# Reading an antibody interface on ribosomal protein uS10

The target is uS10, a protein of the small ribosomal subunit. Its site combines strands rich in arginine and lysine, a largely hydrophobic loop, and an aspartate on a helix.

Target sequence: MSAPNQKIRIRLKAFDYKLIDQSALEIVDTAKRTGAVVKGPVPLPTRIQRFDVLRSPHVNKTSRDQFEIRTHQRLMDIVDPTDKTVDALMKLDLPAGVDVEIKLQ

Starting antibody Fv: VH: QVQLVQSGAEVKKPGSSVKVSCKASGYSFIDGDYHWVRQAPGQGLEWMGEIDPDDGEIDYNQRFKGRVTITADESTSTAYMELSSLRSEDTAVYYCARRLFIGDNSGYIWGQGTLVTVSS VL: DIVMTQTPLSLSVTPGQPASISCRSSQSLVESNGYTFLHWYLQKPGQSPQLLIYEVSNRFSGVPDRFSGSGSGTDFTLKISRVEAEDVGVYYCMQSAQVQLTFGQGTKLEIK

Predicted structure:
């Protein structure tokens, strides 16, 4: 038994920080139930996108709305995952609005 | 063990462009976002933009809008920053920096810097 | 944009004496899960910035224990308990709470 340590890297993206944090905890709990060790979740920098939208076709430019979209991100590594770990993570029912990216490393 | 090695110093004329490279080793290129930061002589640090090579997302400092182009080449583990329409005010040391994503370390590791001199 | 403000901008310190550098952010750097996105760097003459302290108070590998960081929310401090000749350079605070990284103006530390 000389296989290198394996890990699963999970990146979450969401507009709603409550949903992303809730989803991160559920992933951590699920991975731990399968015997894996979890590193994180670590928050990554928030991406902010800003844009202007005119409220009406009137000449008054002071009617503009400014909007921003905040994309929150969380990163975690699952160390020494088992086949049960991978299966359990693929079966998770995470809420809509949380984007999950899973990579083997 | 992570290293960022940048391309060499350049001397450029006003109105031209420069492309600085940043080659990563020791970590998977996809695992971290790359930031570009410059420092004019005797001045502080100014963020220019970043790229996440995993999903291709790019963010630019609006101050440089239209003049900076940030790209990445996964096959060579190299990030690039191109600054066009150079002015004398663009004379600076240009740094790349990468976030450490793993373990207990959180922060940015910096390349050695690339001096770009813009002179008429 | 998060504005980072350092004070003082310059320090002249007798070797063996303490030094303290303050950093204030225009917005809280604390994430919803308690994580705080404040880091300290030292740029020695002719070199690139080197990480000293990450996430407010954690010393990076190889950083002597005479360096310490503290603070919360918007107010942060870097302390050097006994300044040595090798500590000369410019100290920067940096926030990574947003993708657009911003830095303090820098604090130049010199030995008397």
């Amino acid at each position: 038994m000389s296989a290198p340590n394996q890990k699963i890297r999970i990146r979450l993206k969401a507009f709603d920080y409550k949903l992303i944090d809730q989803s991160a905890l559920e992933i951590v709990d699920t991975a731990k139930r399968t015997g894996a060790v979890v590193k994180g979740p670590v928050p990554l920098p928030t991406r902010i996108q800003r844009f202007d939208v005119l409220r009406s076709p009137h000449v008054n430019k002071t009617s503009r709305d400014q909007f921003e979209i905040r994309t929150h991100q969380r990163l975690m590594d699952i160390v020494d995952p088992t086949d049960k770990t991978v299966d359990a993570l693929m079966k998770l029912d995470l809420p809509a609005g949380v984007d999950v990216e899973i990579k083997l490393q | 063990q992570v290293q960022l090695v940048q391309s060499g110093a350049e001397v450029k004329k006003p109105g031209s462009s420069v492309k600085v490279s940043c080659k990563a080793s020791g970590y998977s290129f996809i695992d971290g976002d790359y930031h570009w930061v410059r420092q004019a002589p005797g001045q502080g640090l100014e963020w220019m933009g970043e790229i996440d090579p995993d999903d291709g997302e790019i963010d630019y400092n609006q101050r440089f809008k239209g003049r900076v182009t940030i790209t990445a080449d996964e096959s060579t583990s190299t990030a690039y920053m191109e600054l066009s329409s150079l002015r004398s005010e663009d004379t600076a040391v240009y740094y790349c920096a990468r976030r450490l994503f793993i373990g207990d370390n959180s922060g940015y590791i910096w390349g050695q810097g690339t001096l770009v001199t813009v002179s008429s | 944009d998060i504005v980072m403000t350092q004070t003082p901008l310059s320090l002249s310190v007798t070797p063996g004496q303490p030094a303290s550098i303050s950093c204030r952010s225009s917005q809280s750097l604390v994430e919803s899960n308690g994580y705080t996105f404040l880091h300290w760097y030292l740029q020695k003459p002719g070199q690139s910035p080197q990480l000293l302290i990450y996430e407010v108070s954690n010393r990076f590998s190889g950083v002597p224990d005479r360096f310490s960081g503290s603070g919360s929310g918007t107010d942060f401090t870097l302390k050097i308990s006994r300044v040595e000749a090798e500590d000369v350079g410019v100290y920067y605070c940096m926030q990574s709470a947003q993708v657009q990284l911003t830095f303090g103006q820098g604090t130049k530390l010199e030995i008397k």

Binder residues carry H: for the heavy chain or L: for the light chain, target residues have no prefix, and numbering is sequential along each chain. All structures and binding outcomes here are computed, not measured. Each candidate is built on the best design so far, called the reference, and compared with it.

## Around the proline loop and Arg47

L:Tyr35 rests against Pro43 in the target's loop. Does L:Y35H strengthen the binder's hold?

Prediction: No, binding gets weaker. Histidine still meets Pro43, but its smaller, more polar ring may cover it less well. Elsewhere, H:Asp31 loses a hydrogen bond to Gln105.

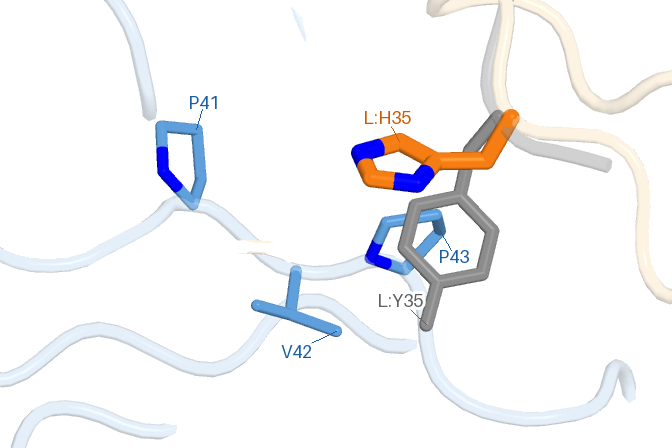
L:Y35H beside Pro41, Val42 and Pro43, with the old side chain gray, the new one orange and target residues blue. The close-ups each come from a single predicted structure, whose polar contacts are dashed; the text follows the consensus of the predictions, so the two can differ.

H:Glu50 forms a salt bridge with Arg47. Does H:E50W gain or lose affinity?

Prediction: Neither. Tryptophan lies against Arg47, perhaps compensating for the bridges that both H:Glu50 and H:Asp59 give up.

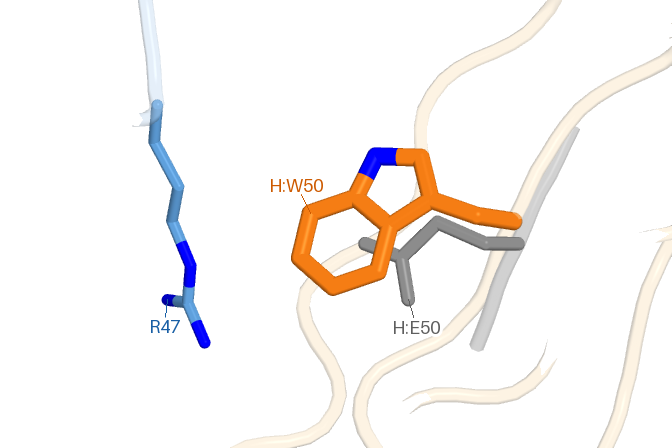
H:E50W beside Arg47.

L:Glu31 contacts Pro43 and pairs with the charge of Arg74. How would L:E31W change engagement?

Prediction: It weakens engagement. Tryptophan finds no stable partner, and L:Ser32 loses contact with Tyr17, suggesting a poor fit for the bulky ring.

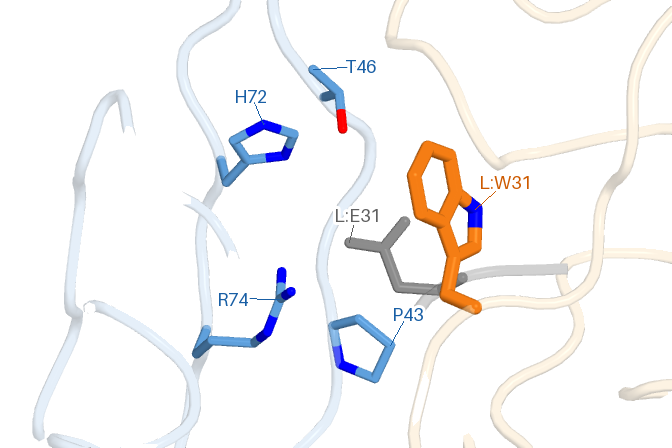
L:E31W with Pro43, Thr46, His72 and Arg74.

H:Arg99 leans on Leu44, and L:Gln98 on Ile48. Does H:R99S/L:Q98T tighten binding?

Prediction: No, binding gets much weaker. The model cannot place the binder reliably, so there are no new contacts to interpret. Either shorter side chain could remove needed support.

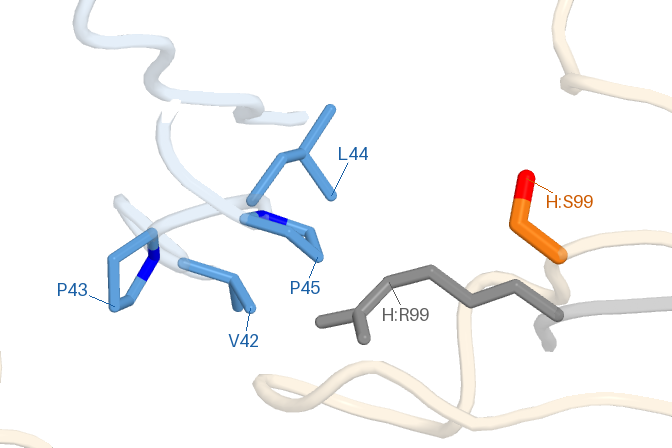
H:R99S with Val42, Pro43, Leu44 and Pro45.

H:Phe101 touches Leu75, while L:Ala97 makes a backbone-to-backbone hydrogen bond with Thr46. Does affinity rise or fall with H:F101L/L:A97I?

Prediction: It stays about level. Leucine only grazes Arg9, and isoleucine keeps the Thr46 bond, probably because that bond uses no side-chain atoms.

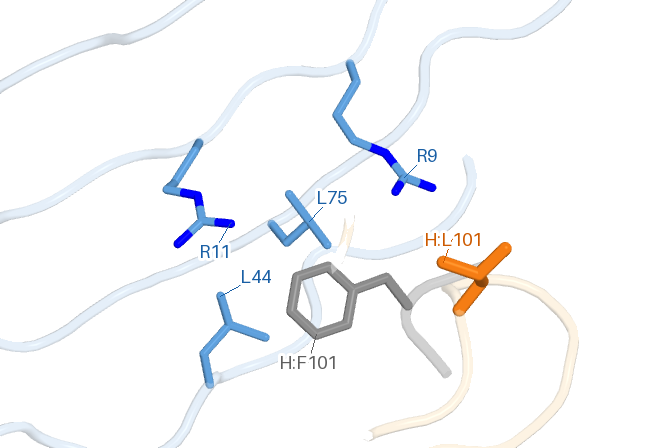
H:F101L with Arg9, Arg11, Leu44 and Leu75.

## The basic strands and the Asp21 edge

H:Glu50 pairs with Arg47, and H:Asp54 pairs with Lys103 while sitting near the similarly charged Glu101. What does H:E50L/H:D54W do to engagement?

Prediction: It leaves engagement essentially unchanged. Leucine makes no lasting contact, but tryptophan spreads across Arg9, Arg11, Glu101 and Lys103 and hydrogen-bonds to Glu101. H:Glu57 gains a bridge to Arg47, and L:Tyr35 a hydrogen bond to the Pro41 backbone. Gains and losses plausibly cancel.

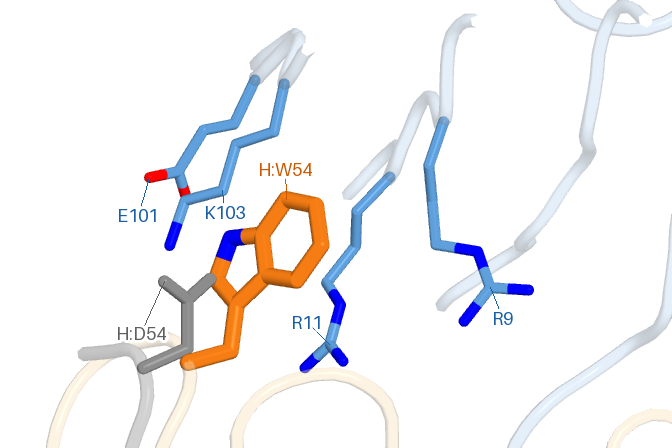
H:D54W with Arg9, Arg11, Glu101 and Lys103.

H:Ser28 has no regular target partner, and L:Asn33 only brushes Asp21, Pro41, Pro43 and Arg74. Does H:S28T/L:N33V improve the hold?

Prediction: No, binding stays roughly where it is. L:Tyr35 gains a hydrogen bond to the Pro41 backbone, but neither new residue settles against the target, which may explain the indifference.

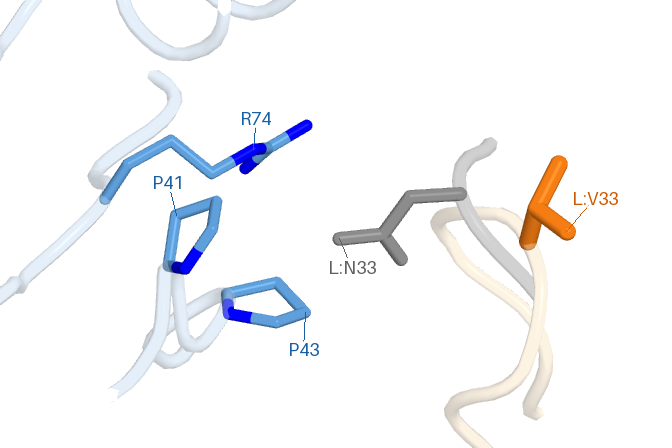
L:N33V with Pro41, Pro43 and Arg74.

L:N33D/L:Q98T replaces that same peripheral asparagine and the glutamine against Ile48. Is affinity gained or lost?

Prediction: Much affinity is lost, and no dependable binding arrangement emerges. Aspartate might repel Asp21, though L:Q98T is also suspect, having now appeared in two large losses.

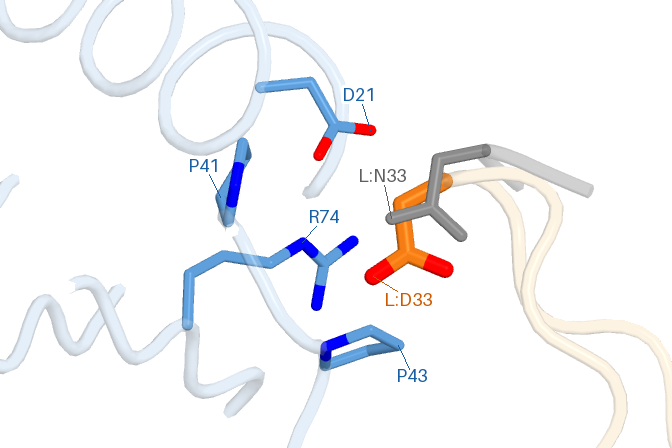
L:N33D, laid onto the reference pose, with Asp21, Pro41, Pro43 and Arg74.

H:Asp52 makes a salt bridge to Arg11. How would H:D52W affect engagement?

Prediction: Engagement stays about the same. Tryptophan covers Arg11 and Leu44. Bridges form from H:Asp55 to Arg11 and H:Glu57 to Lys13, while those from H:Glu50 to Arg47 and H:Asp54 to Lys103 break, and H:Asp55 nears the negative Glu101. The acidic cluster seems able to trade partners.

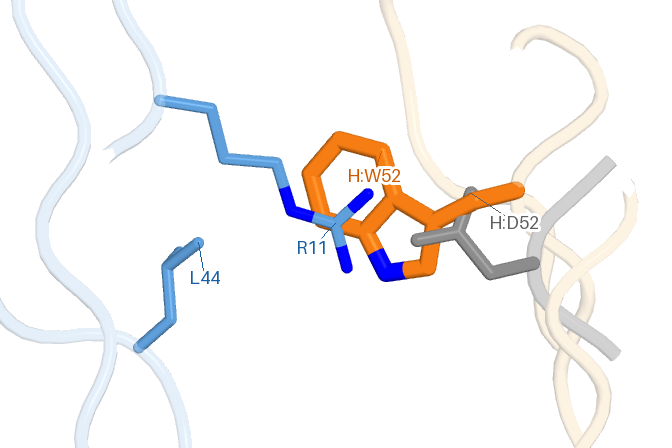
H:D52W with Arg11 and Leu44.

## The heavy-chain loops, from Glu101 to Val42

The reference is still the starting design, where H:Asp54 lies by Lys103 and Glu101, and H:Asp104 has no consistent target contact. Does H:D54A/H:D104L strengthen the hold?

Prediction: Yes, it strengthens binding, and this candidate becomes the reference. Leucine settles onto Val42, alanine just skims Arg11 and Glu101, and H:Asp31 loses its Gln105 hydrogen bond. Added hydrophobic contact, reduced repulsion or both may outweigh the lost Lys103 bridge.

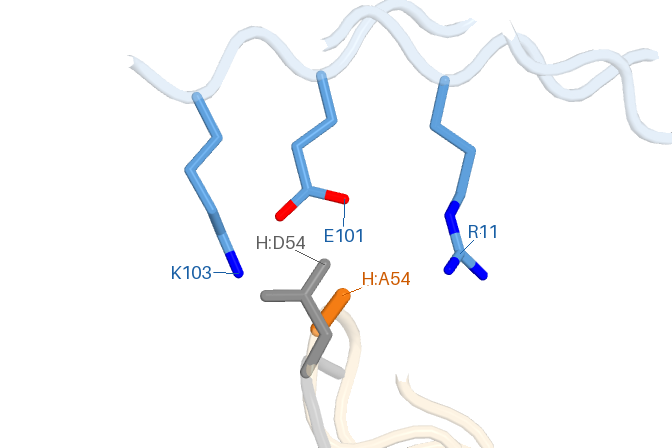
H:D54A with Arg11, Glu101 and Lys103.

H:Phe101 now nestles among Val42, Leu44 and Leu75. Does H:F101Y gain or lose affinity?

Prediction: It loses affinity. Tyrosine keeps Val42 and Leu44 but gives up Leu75, probably because its hydroxyl is awkward in this nonpolar patch.

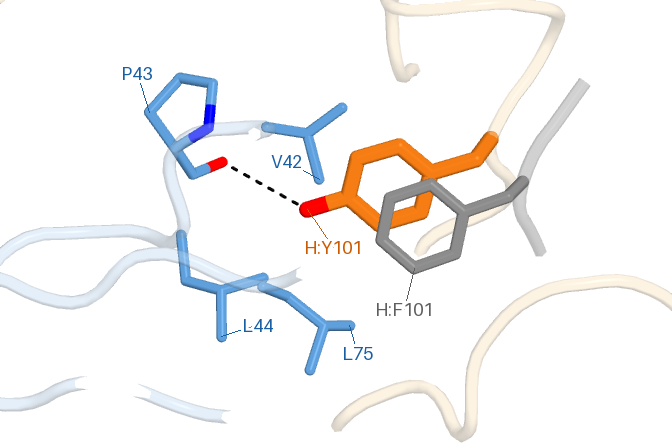
H:F101Y with Val42, Pro43, Leu44 and Leu75.

H:Ala54 hardly reaches Arg11 and Glu101, whereas L:Ser32 touches Tyr17 and hydrogen-bonds to Asp21 and Arg74. How would H:A54D/L:S32G change engagement?

Prediction: It strengthens engagement, and both replacements enter the reference. The restored aspartate bridges Arg11 and Lys103 and adds a backbone hydrogen bond with Lys103, despite nearby Glu101. Glycine only brushes Asp21, Pro43 and Arg74, while L:Glu31 loses its Arg74 bridge and L:Asn33 its Pro43 contact. The gain could reflect the new bridges or a more relaxed light-chain loop.

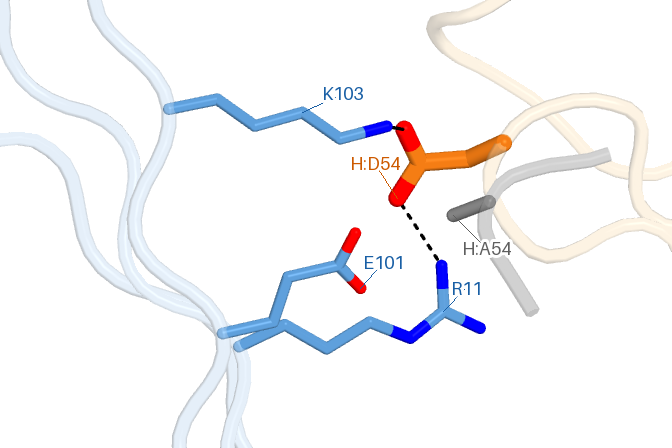
H:A54D with Arg11, Glu101 and Lys103.

## The CDR3 loops and the Pro43 to Ile48 stretch

H:Tyr108 makes glancing contact with Pro45. Does H:Y108W give a firmer hold?

Prediction: No, binding gets weaker. Tryptophan has no stable target contact, and the binder shifts, perhaps to accommodate it. Bridges to Arg9, Arg11 and Arg47 break, apparently outweighing a new bridge to Lys13 and added packing against Lys103.

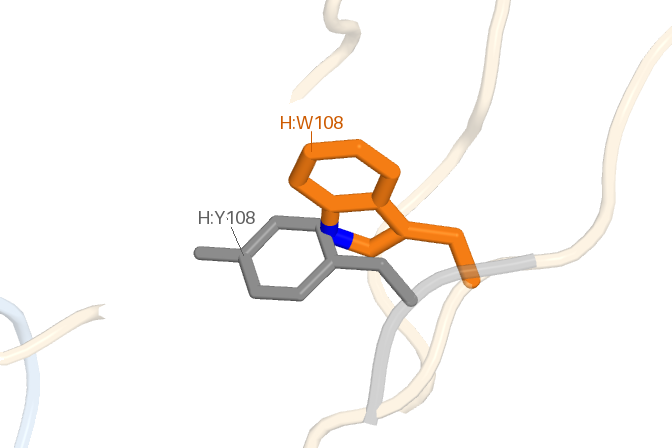
H:Y108W, with the old binder laid onto the new pose and no target residue close enough to draw.

L:Phe37 sits against Pro43, and L:Gln98 against Ile48. Does L:F37S/L:Q98Y raise or lower affinity?

Prediction: It lowers affinity sharply. Tyrosine contacts Thr46, Ile48 and Arg70, hydrogen-bonding to the last, and H:Glu57 gains a bridge to Arg47, but serine scarcely reaches Pro43. Losing the aromatic cover on that proline is a plausible cause, although tyrosine may share the blame.

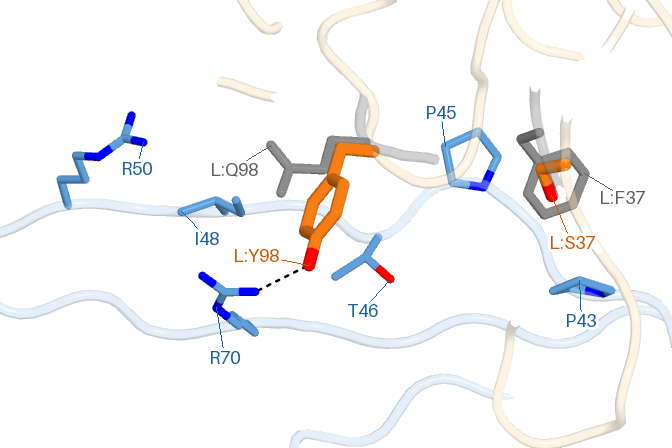
L:F37S/L:Q98Y with Pro43, Pro45, Thr46, Ile48, Arg50 and Arg70.

H:Asp54 bridges Arg11 and Lys103, and L:Gln98 still rests on Ile48. What would H:D54S/L:Q98E do to engagement?

Prediction: It greatly weakens engagement. Serine gives up both bridges, while glutamate keeps Ile48 and pairs with Arg70. The contacts do not readily explain so large a drop, since an earlier reference manages with H:Ala54. That casts suspicion on replacing L:Gln98, without isolating it.

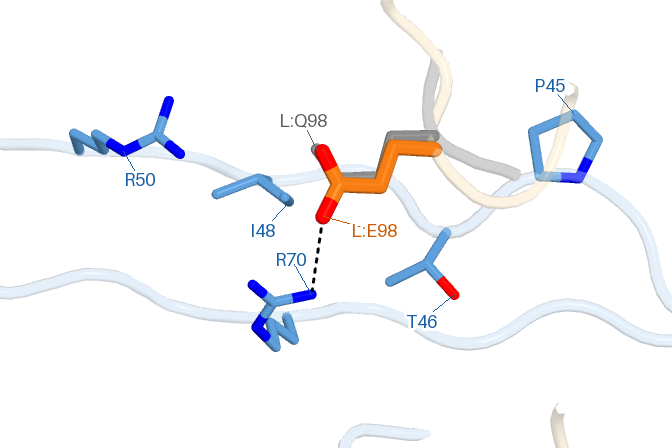
L:Q98E with Pro45, Thr46, Ile48, Arg50 and Arg70.

H:Gly107, in CDR-H3, makes no sustained contact with the target. Does H:G107A strengthen binding?

Prediction: Yes, and the replacement is kept. Alanine also stays off the target, but H:Phe101 regains contact with Leu44. Being less flexible than glycine, alanine may steady the loop that presents this ring.

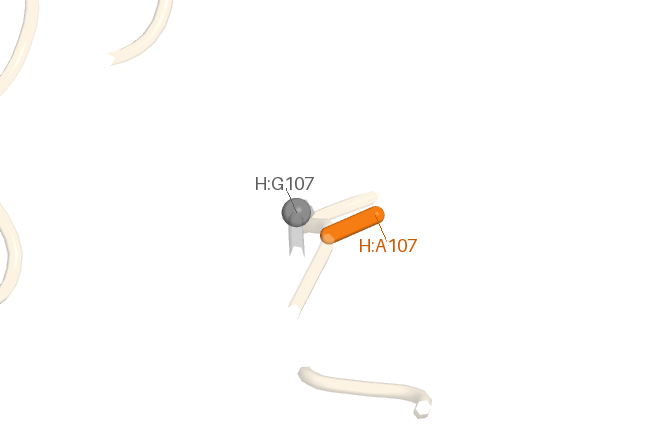
H:G107A, with no target residue close enough to draw.

## The whole interface

The best design carries H:D104L/H:G107A/L:S32G, with H:Asp54 back as it began. It has a confidently modelled interface and is predicted to bind far better than the start.

Final sequence: VH: QVQLVQSGAEVKKPGSSVKVSCKASGYSFIDGDYHWVRQAPGQGLEWMGEIDPDDGEIDYNQRFKGRVTITADESTSTAYMELSSLRSEDTAVYYCARRLFIGLNSAYIWGQGTLVTVSS VL: DIVMTQTPLSLSVTPGQPASISCRSSQSLVEGNGYTFLHWYLQKPGQSPQLLIYEVSNRFSGVPDRFSGSGSGTDFTLKISRVEAEDVGVYYCMQSAQVQLTFGQGTKLEIK

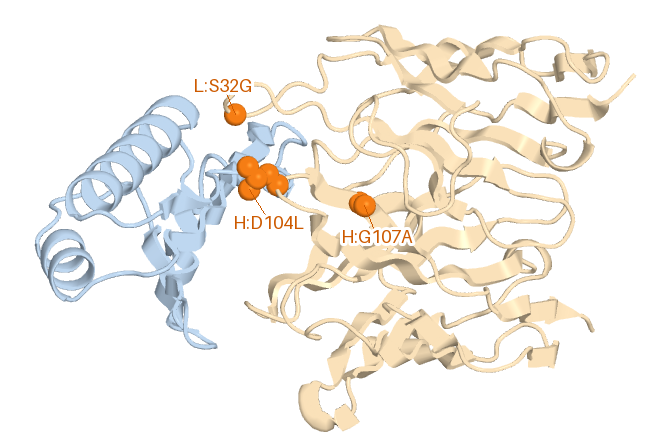
The final complex, with the target pale blue, the binder pale orange and side chains that differ from the start as orange spheres.

The predictions favor acidic side chains facing the basic strands: H:Asp31 at Arg9, H:Asp52, H:Asp54 and H:Asp55 around Arg11, Lys13 and Lys103, and H:Glu50 and H:Asp59 at Arg47. Tryptophan can stand in at some of these positions, but brings no clear predicted gain.

At the hydrophobic loop, they favor nonpolar cover: H:Phe101 on Val42, Leu44 and nearby Leu75, H:Leu104 on Val42 and Lys39, and the rings of L:Tyr35 and L:Phe37 on Pro43. L:Ala97 and L:Val99 hold Thr46 through their backbones, flanking L:Gln98 on Ile48. Small residues, H:Ala107 and possibly L:Gly32, appear to help indirectly.

The predictions argue against tryptophan in place of L:Glu31 or H:Tyr108, and against more polar rings in place of L:Tyr35 or H:Phe101. They also counsel keeping L:Gln98, H:Arg99 and L:Phe37: every candidate that replaces the glutamine fares much worse, though always with a second replacement that could share the cost.